Redesigning a minibinder against a MOSC domain-containing protein, round by round

The target is a MOSC domain-containing protein from Alkaliphilus.

Target sequence: MASIISINPKKINENRILPPSKIQISHENFIAKTSCDRQISFITLEGENRLREDERKGFCHSRFKADLVIEGLSVADLKLKDKVRLGTAIIEISEVGKECHKTCPAFSEGISCEINQLIFFGRIIAEGDVKIGNKIYFM

Starting binder, the first template: GKLPFTKEIVEDAIKFAKDYLDENPDATKEEMLDFIKDIIRVLGRYYVSSSQKNELLREIRRAAKDPNATPESLIKDFKNLLERIL

Folding the sequences together gives this model.
């Protein structure tokens, strides 16, 4: 059963020192600047741990911070437009895996990064509250 | 040698900067500048000359000094700079 391990919101309107244990999933809290398909970012715990490894340096290793860290699911099993319930919120899966760029150092050097396969994005279908430990339900 | 510097590489670099801003909507112009400079360094390593890399770095830093500059305007400036050297 998939669940939320940590919540790492962007600092749009917050002077936060510690990551919160819960957040409202809302269009106000999750503003996409150039594409509505990346409103909320997710990474598996395995992906989060691999980001800390200094083995193959793509730009993600120093810069990517997912909004939610989750465990208990495989990104490869997700499909576009799948809907998941998180607490009282509903998210539609909008990108399975993170699209990589040719100008990333890892890709330019022909090194398999694999971090992108542990990341996915969603769009907010229904606003709601979520907290650490909440299960993720496929609808 | 260097890899071909093509329209497709320019479009990829610009999309990378846009994707960064989508992932980091609270990025300051300084954070955006730092990311664009990193893309330029990759371009200098694999796609363009050291002279072109240094000019790109100089010009994007100049753009960032404008007090009205924003992450969005820096991406636009970056696009214009890359298109000039195609």
């Amino acid at each position: 059963m998939a669940s939320i391990i940590s919540i790492n919101p962007k600092k749009i309107n917050e002077n936060r020192i510690l990551p919160p244990s819960k957040i409202q999933i809302s269009h106000e809290n999750f503003i996409a600047k150039t594409s509505c398909d990346r409103q909320i970012s997710f990474i598996t715990l395995e992906g989060e741990n691999r980001l800390r490894e200094d083995e193959r340096k793509g730009f993600c290793h120093s810069r990517f911070k997912a909004d939610l860290v989750i465990e208990g699911l495989s990104v490869a099993d997700l499909k576009l437009k799948d809907k998941v319930r998180l607490g009282t919120a509903i998210i539609e899966i909008s990108e399975v895996g993170k699209e990589c760029h040719k100008t990333c150092p890892a890709f330019s050097e022909g090194i398999s990064c694999e971090i992108n396969q542990l990341i996915f994005f969603g769009r907010i279908i229904a606003e709601g509250d979520v907290k650490i430990g909440n299960k993720i339900y496929f609808m | 040698g260097k890899l071909p510097f093509t329209k497709e590489i320019v479009e990829d670099a610009i999309k990378f900067a846009k994707d960064y801003l989508d992932e980091n909507p609270d990025a300051t112009k300084e954070e955006m500048l730092d990311f664009i400079k990193d893309i330029i360094r990759v371009l200098g390593r694999y796609y363009v000359s050291s002279s072109q890399k240094n000019e790109l770095l100089r010009e994007i830093r100049r753009a960032a000094k404008d007090p009205n500059a924003t992450p969005e305007s820096l991406i636009k400036d970056f696009k214009n700079l890359l298109e000039r050297i195609l």

The structures and binding effects described here are all computed inferences; none has been observed in an experiment.

Round 1. Asp22Arg: a much worse binder, by prediction. The template stays as it is. Asp22 sits on the binder's helix 1, where its side chain hydrogen-bonds to the target loop at Lys33, Thr34 and Ser35, mostly through the loop's backbone. With arginine the model settles on no reliable placement, so the new contacts cannot be read. A likely reason is charge: arginine puts a positive group beside the target's Lys33 and Arg38.

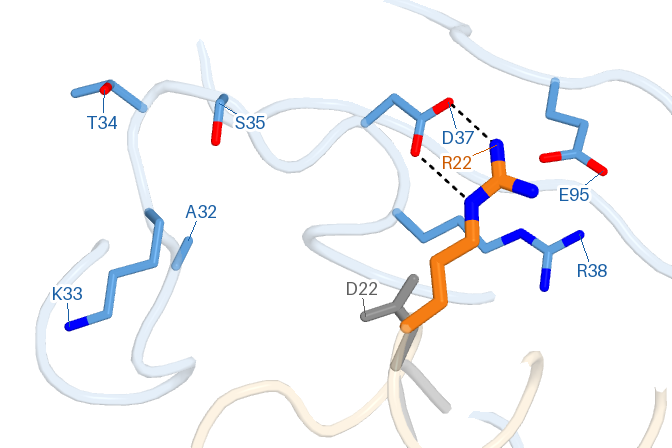
Asp22Arg, with the old side chain in gray, the new one in orange and target residues including Lys33, Thr34, Ser35 and Arg38 in blue. Throughout, dashed lines are the polar contacts of just the one model drawn; the discussion ignores those that don't recur across predictions.

Round 2. Asp22Asn with Glu23Met seems to diminish affinity, and the predicted loss is large. The template is kept. Asp22 holds the same loop as before, while its neighbor Glu23 forms salt bridges with the target's Arg38 and Lys98 and rests against Phe64. The variant's pose is too uncertain to interpret. Both mutations remove a negative charge from a positively charged patch, which may be the cause, though the pair cannot be separated.

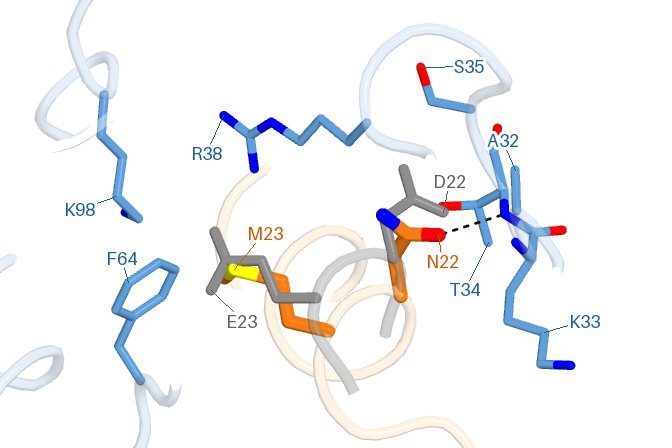
Asp22Asn and Glu23Met, near target residues Lys33, Thr34, Arg38, Phe64 and Lys98.

Round 3. The Lys18Arg, Val42Phe variant, modelled in complex with the target, is seemingly a weaker binder, so the template does not change. Residue 18 on helix 1 has little contact either way. On helix 2, Phe42 keeps Val42's contacts with the target's Phe59, Thr103 and Pro105 and adds Cys104. Meanwhile the binder's Asp12 loses its contacts with Lys102 and its hydrogen bond to the backbone of Thr103. Perhaps the larger ring costs more there than it gains locally.

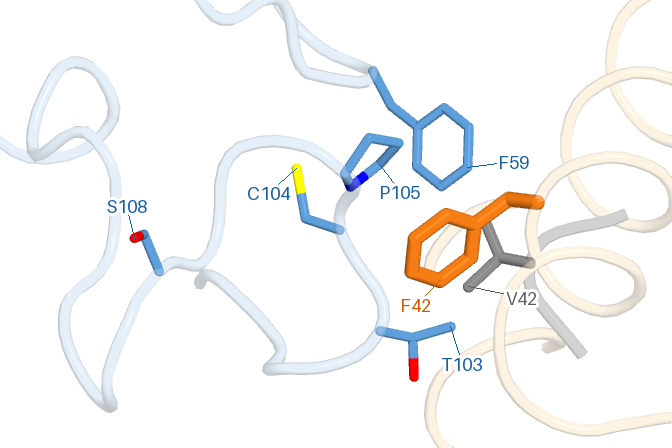
Val42Phe, beside target residues Phe59, Thr103, Cys104 and Pro105.

Round 4. Binding to the target under Phe16Asn, Asp22Arg, Ile39Val and Tyr46Val is improved, according to the prediction, and this variant becomes the template. Asn16 gives up Phe16's packing on the target's Phe59 and Cys104 but hydrogen-bonds to Thr103. Arg22 loses the loop contacts of Asp22 and lies near Arg38, a like charge. Val39 still packs on Phe59, and Val46 drops Tyr46's contacts with Ser108 and Glu109. The contacts do not explain the gain, and no single mutation can claim it. Asp22Arg, so costly alone, is tolerated in this company.

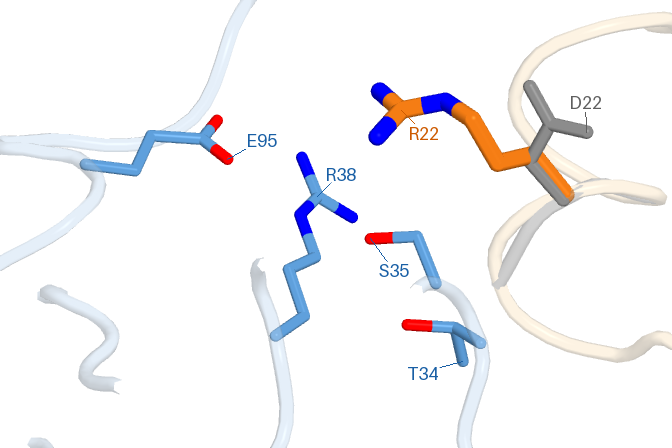
Asp22Arg, with target residues Thr34, Ser35, Arg38 and Glu95.

Round 5. Asn16Pro, Asp19Glu, Arg22Leu and Phe35Leu: a worse binder, by prediction. The template stands. Glu19 gains salt bridges with the target's Arg38 and Lys98, Leu22 touches Thr34, and Leu35 keeps Phe35's packing on Phe59 and Arg63. Pro16, however, loses the hydrogen bond to Thr103, and nearby Asp12 gives up its packing on His101. Proline's nonpolar side chain cannot replace asparagine's hydrogen bond, which may contribute to the loss.

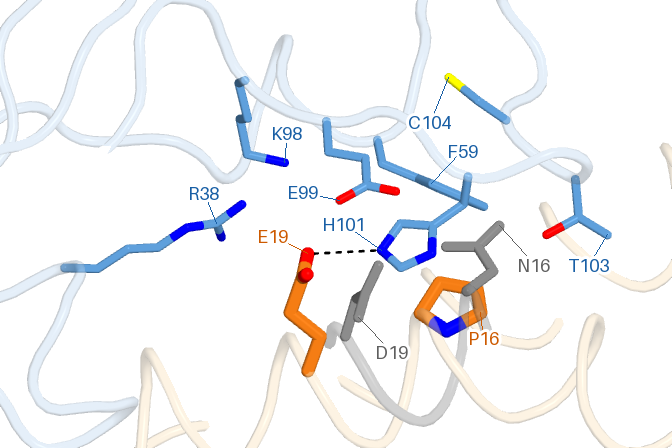
Asn16Pro and Asp19Glu, facing target residues Arg38, Lys98, His101 and Thr103.

Round 6. Asp12Arg with Phe35Trp seems to diminish affinity, with a large predicted drop, and the template is retained. Asp12, on helix 1, packs on the target's His101 and Lys102 and hydrogen-bonds to Thr103 and to the backbone of both Lys102 and Thr103. Phe35, on helix 2, lies against Phe59 and Arg63. The model cannot place the variant dependably. One plausible problem is that Arg12 brings a positive charge to Lys102; the part played by Trp35 is unknown.

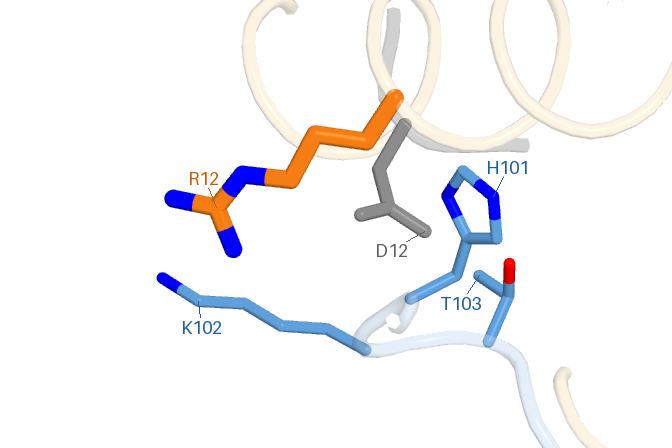
Asp12Arg, laid onto the template's pose near target residues His101, Lys102 and Thr103.

Round 7. The Asn16Gln, Arg22Asp, Phe35Leu, Val39Ile variant, modelled in complex with the target, is seemingly no different as a binder, and the template is not replaced. Asp22 recovers its hydrogen bonds to the target's Lys33, Thr34 and Ser35. Gln16 keeps the one to Thr103 and adds packing on Phe59, which Leu35 and Ile39 also touch. Elsewhere, Val42 loses Cys104 and Tyr47 loses a hydrogen bond to the backbone of Lys102. Gains and losses may simply cancel.

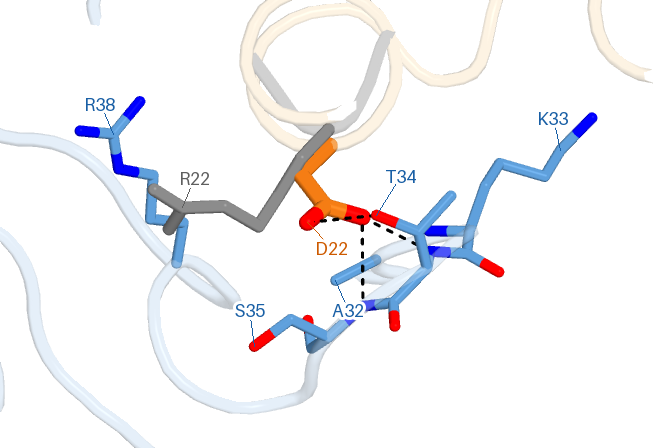
Arg22Asp, at the target loop containing Lys33, Thr34 and Ser35.

Round 8. Binding to the target under Leu21Asp is improved, in the model's estimate, and the variant becomes the template. Leu21, on helix 1, has no lasting contact with the target in the previous template. Asp21 forms a salt bridge with Lys33, and the binder's Glu72, on helix 4, now pairs with the same lysine. Because this mutation is made alone, the predicted gain belongs to it, probably through the attraction of opposite charges.

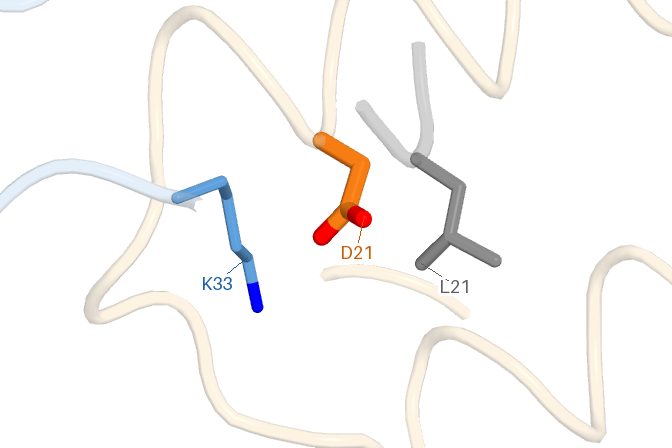
Leu21Asp, opposite the target's Lys33.

Round 9. Lys15Gln and Asp34Met: a worse binder, by prediction. The template is unchanged. Lys15, on helix 1, forms a salt bridge with the target's Glu99 and packs on His101; Gln15 keeps only the packing. Residue 34, on helix 2, makes slight contact with Arg63 before and after. The binder's Arg22 also loses a salt bridge with Glu95. Neutral glutamine cannot pair with Glu99 as lysine does, a likely part of the loss.

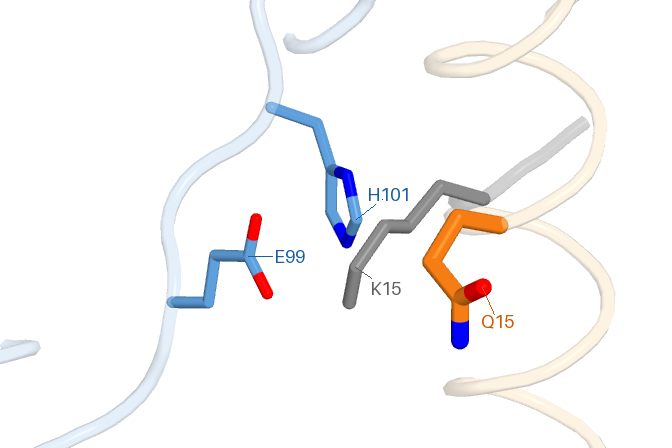
Lys15Gln, beside target residues Glu99 and His101.

Round 10. Ala13Val, Asn16Gln, Ser49Thr and Ala69Ser together seem to diminish affinity, and the predicted fall is large. The template remains. Val13 packs on the target's Thr103, where Ala13 makes only slight contact. Gln16 keeps the hydrogen bond to Thr103 and adds contact with Phe59. Residues 49 and 69 lie in binder loops away from the target. Nothing in these contacts accounts for so large a drop, and the mutations cannot be told apart.

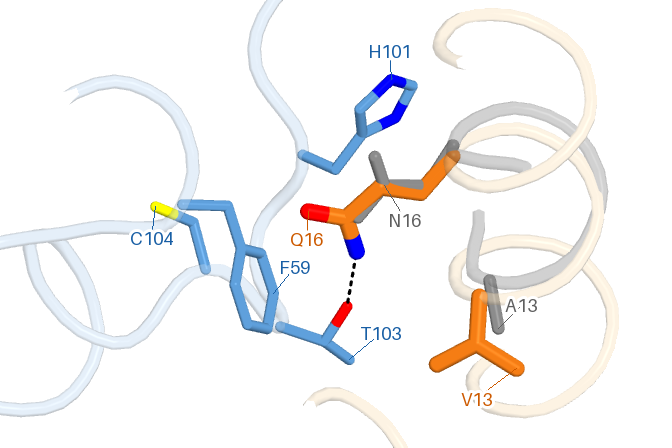
Ala13Val and Asn16Gln, near target residues Phe59, His101 and Thr103.

Round 11. The Glu8Gln, Asp19Glu, Glu31Lys, Glu72Met variant, modelled in complex with the target, is seemingly a much weaker binder, and the template holds. In the template, Glu8, Glu31 and Glu72 form salt bridges with the target's Lys102, Lys11 and Lys33 respectively. Asp19 packs on Arg38 and hydrogen-bonds to His101. No pose emerges that can be trusted. Three mutations remove a negative charge that faces a lysine, so lost attraction is a reasonable suspect.

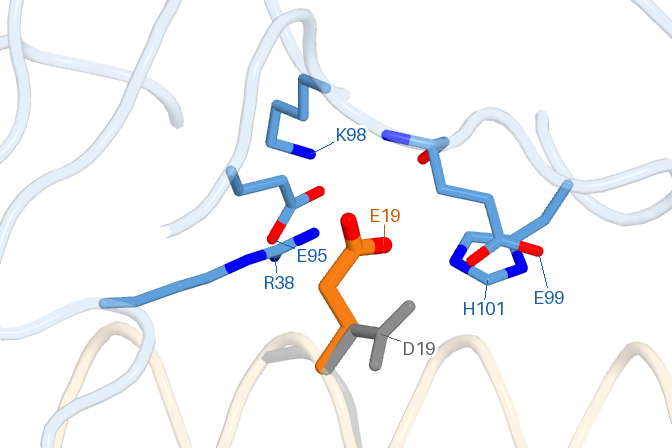
Asp19Glu, laid onto the template's pose near target residues Arg38, Glu99 and His101.

Round 12. Binding to the target under Asn16His, Asp19Trp, Arg22Lys and Tyr47Leu is badly impaired, according to the prediction, and the template is kept. In the template, Asn16 hydrogen-bonds to Thr103 and Asp19 to His101, while Arg22 forms salt bridges with the target's Asp37 and Glu95. Tyr47 has only light contact with Lys102. The variant's position is unresolved. The bulk of Trp19 may be hard to fit where a small polar residue sat, but the other three changes obscure its share.

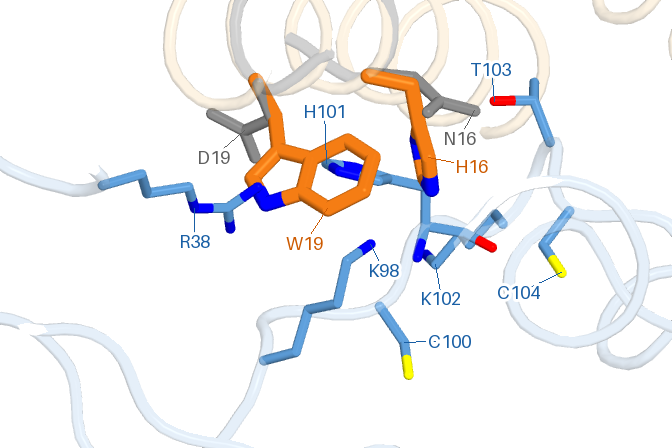
Asn16His and Asp19Trp, laid onto the template's pose near target residues Arg38, His101 and Thr103.

Round 13. Glu8Trp, Asp12Ser, Leu43Ser and Tyr47Trp: a much worse binder, by prediction. The template is untouched. Glu8 has its salt bridge with the target's Lys102, and Asp12 its hydrogen bonds along Lys102 and Thr103. Leu43 and Tyr47, on helix 2, make minor contacts. Again the modelled pose is too doubtful to read. Two negative charges near Lys102 disappear at once, which could well weaken the hold there.

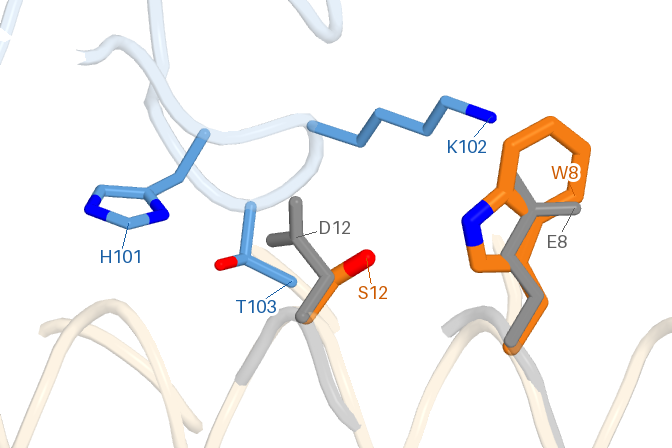
Glu8Trp and Asp12Ser, laid onto the template's pose near target residues His101, Lys102 and Thr103.

Round 14. Asp19Asn with Val39Ile seems to enhance affinity, in the prediction, and the variant becomes the template. Asp19 hydrogen-bonds to the target's His101 but sits close to Glu99, a like charge. Asn19 still packs on Arg38 and hydrogen-bonds to both His101 and Glu99. Ile39 touches Phe59 and Thr103, just as Val39 does. Relief of the repulsion at Glu99 is a likely reason, though the two mutations are not tested apart.

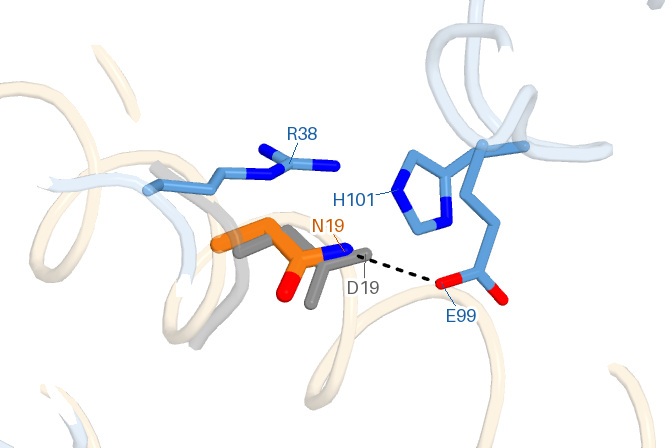
Asp19Asn, between target residues Arg38, Glu99 and His101.

Round 15. The Asn16Phe, Arg22Ile variant, modelled in complex with the target, is seemingly a much weaker binder, and the template stays. Phe16 packs on the target's Phe59, His101, Thr103 and Cys104, as it does in the starting design, but loses asparagine's hydrogen bond to Thr103. Ile22 still packs on Arg38 but gives up the salt bridges with Asp37 and Glu95. The loss of that charge pairing may matter most, though the pair leaves this open.

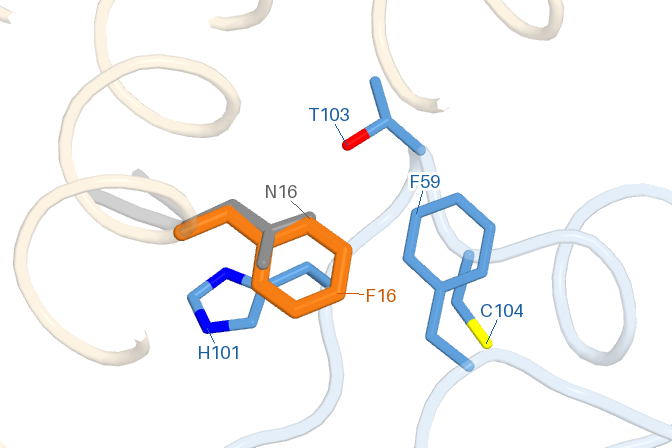
Asn16Phe, against target residues Phe59, His101, Thr103 and Cys104.

Round 16. Binding to the target under Asp12Tyr and Glu72Asp is strongly impaired, in the model's estimate, so the template is retained. Asp12 is the residue that packs on the target's His101 and Lys102 and hydrogen-bonds along Lys102 and Thr103. Glu72 makes only a glancing contact with Lys33. No dependable pose is available. Tyrosine is larger and lacks aspartate's charge, so it is probably a poor substitute at this spot.

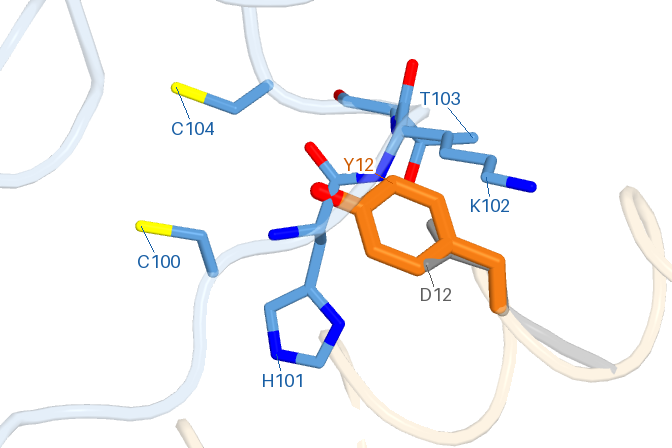
Asp12Tyr, laid onto the template's pose near target residues His101, Lys102 and Thr103.

Round 17. Arg45Gln and Tyr47Phe: a much worse binder, by prediction. The template does not change. On helix 2, Arg45 forms a salt bridge with the target's Glu109, and Gln45 finds no stable partner. Tyr47 hydrogen-bonds to the backbone of Lys102; Phe47, without the hydroxyl, only grazes Thr103. Packing by the binder's Ile9, Val42 and Val46 also thins out. Losing one charge pair and one hydrogen bond together plausibly explains much of the drop.

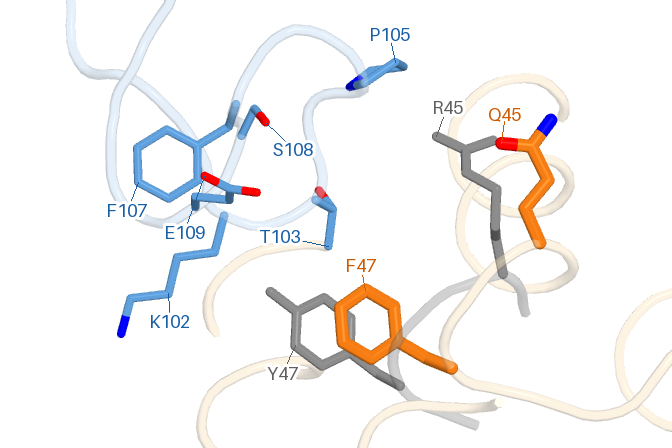
Arg45Gln and Tyr47Phe, near target residues Lys102, Thr103 and Glu109.

Round 18. Ile9Arg with Asn19Tyr seems to diminish affinity, with a large predicted loss, and the template stands. Ile9, at the start of the helix 1 contact surface, packs on the target's Lys102. Asn19 packs on Arg38 and hydrogen-bonds to Glu99 and His101. The variant has no pose worth interpreting. Arg9 would set a positive charge against Lys102, and Tyr19 is much bulkier than asparagine; either could be at fault.

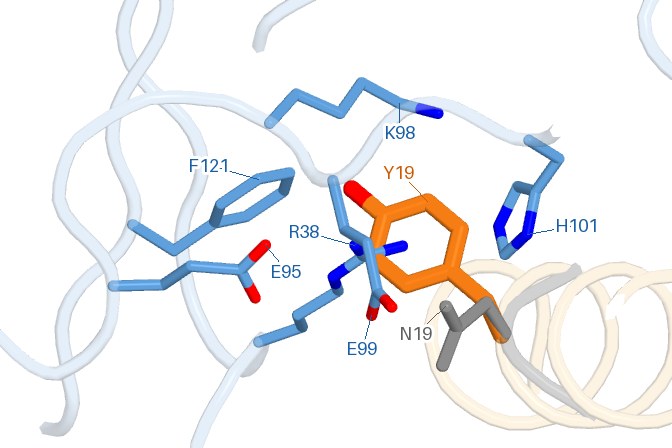
Asn19Tyr, laid onto the template's pose near target residues Arg38, Glu99 and His101.

The best design overall is the variant from round 14, predicted to bind far better than the starting design. It differs from the start by Phe16Asn, Asp19Asn, Leu21Asp, Asp22Arg and Tyr46Val; position 39 is isoleucine again.

Final binder: GKLPFTKEIVEDAIKNAKNYDRENPDATKEEMLDFIKDIIRVLGRVYVSSSQKNELLREIRRAAKDPNATPESLIKDFKNLLERIL

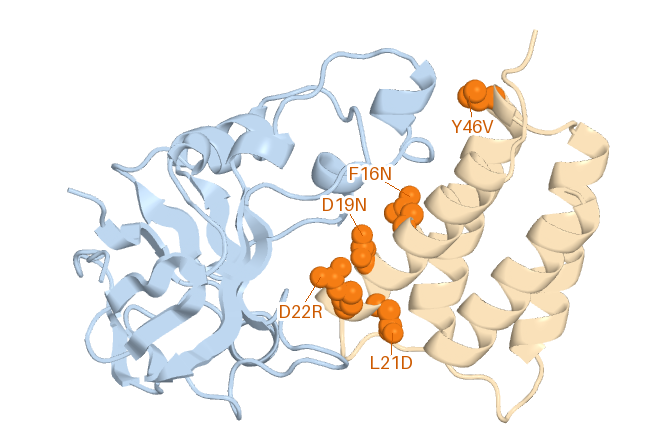
The whole modelled complex, with the target in pale blue, the final binder in pale orange and the side chains that differ from the start as orange spheres.

What this target wants from a binder

The predictions favor a helix 1 that matches the target's charges closely. Position 21 gives the clearest lesson: aspartate, tested alone, improves predicted binding by pairing with Lys33. Position 12 also appears to need aspartate, for Lys102 and Thr103; arginine, serine and tyrosine all appear in much weaker variants, though always with other mutations. Glutamate suits positions 8 and 23, facing Lys102 and the Arg38 and Lys98 pair, while lysine at 15 answers Glu99.

Position 19 favors a small, polar, neutral side chain. Asparagine appears in an improved pair, while glutamate, tryptophan and tyrosine appear only in weaker combinations. At position 16, asparagine is the safest choice; glutamine gives mixed results, and proline, histidine and phenylalanine all occur in losing sets. Position 22 depends on its surroundings: arginine hurts the starting design but belongs to the best one, where it pairs with Asp37 and Glu95, and a return to aspartate comes in a set that changes nothing.

Helix 2 calls for nonpolar side chains at 35, 39 and 42, around Phe59 and Thr103, with either valine or isoleucine acceptable at 39. Arginine at 45, for Glu109, and tyrosine at 47, for the backbone of Lys102, look worth keeping.

What to avoid, on these predictions, is positive charge facing Lys102, loss of the acidic residues that meet the target's lysines and Arg38, and bulky aromatics at 12 and 19. Most of these warnings come from combined mutations, so they are best treated as leads to test one at a time.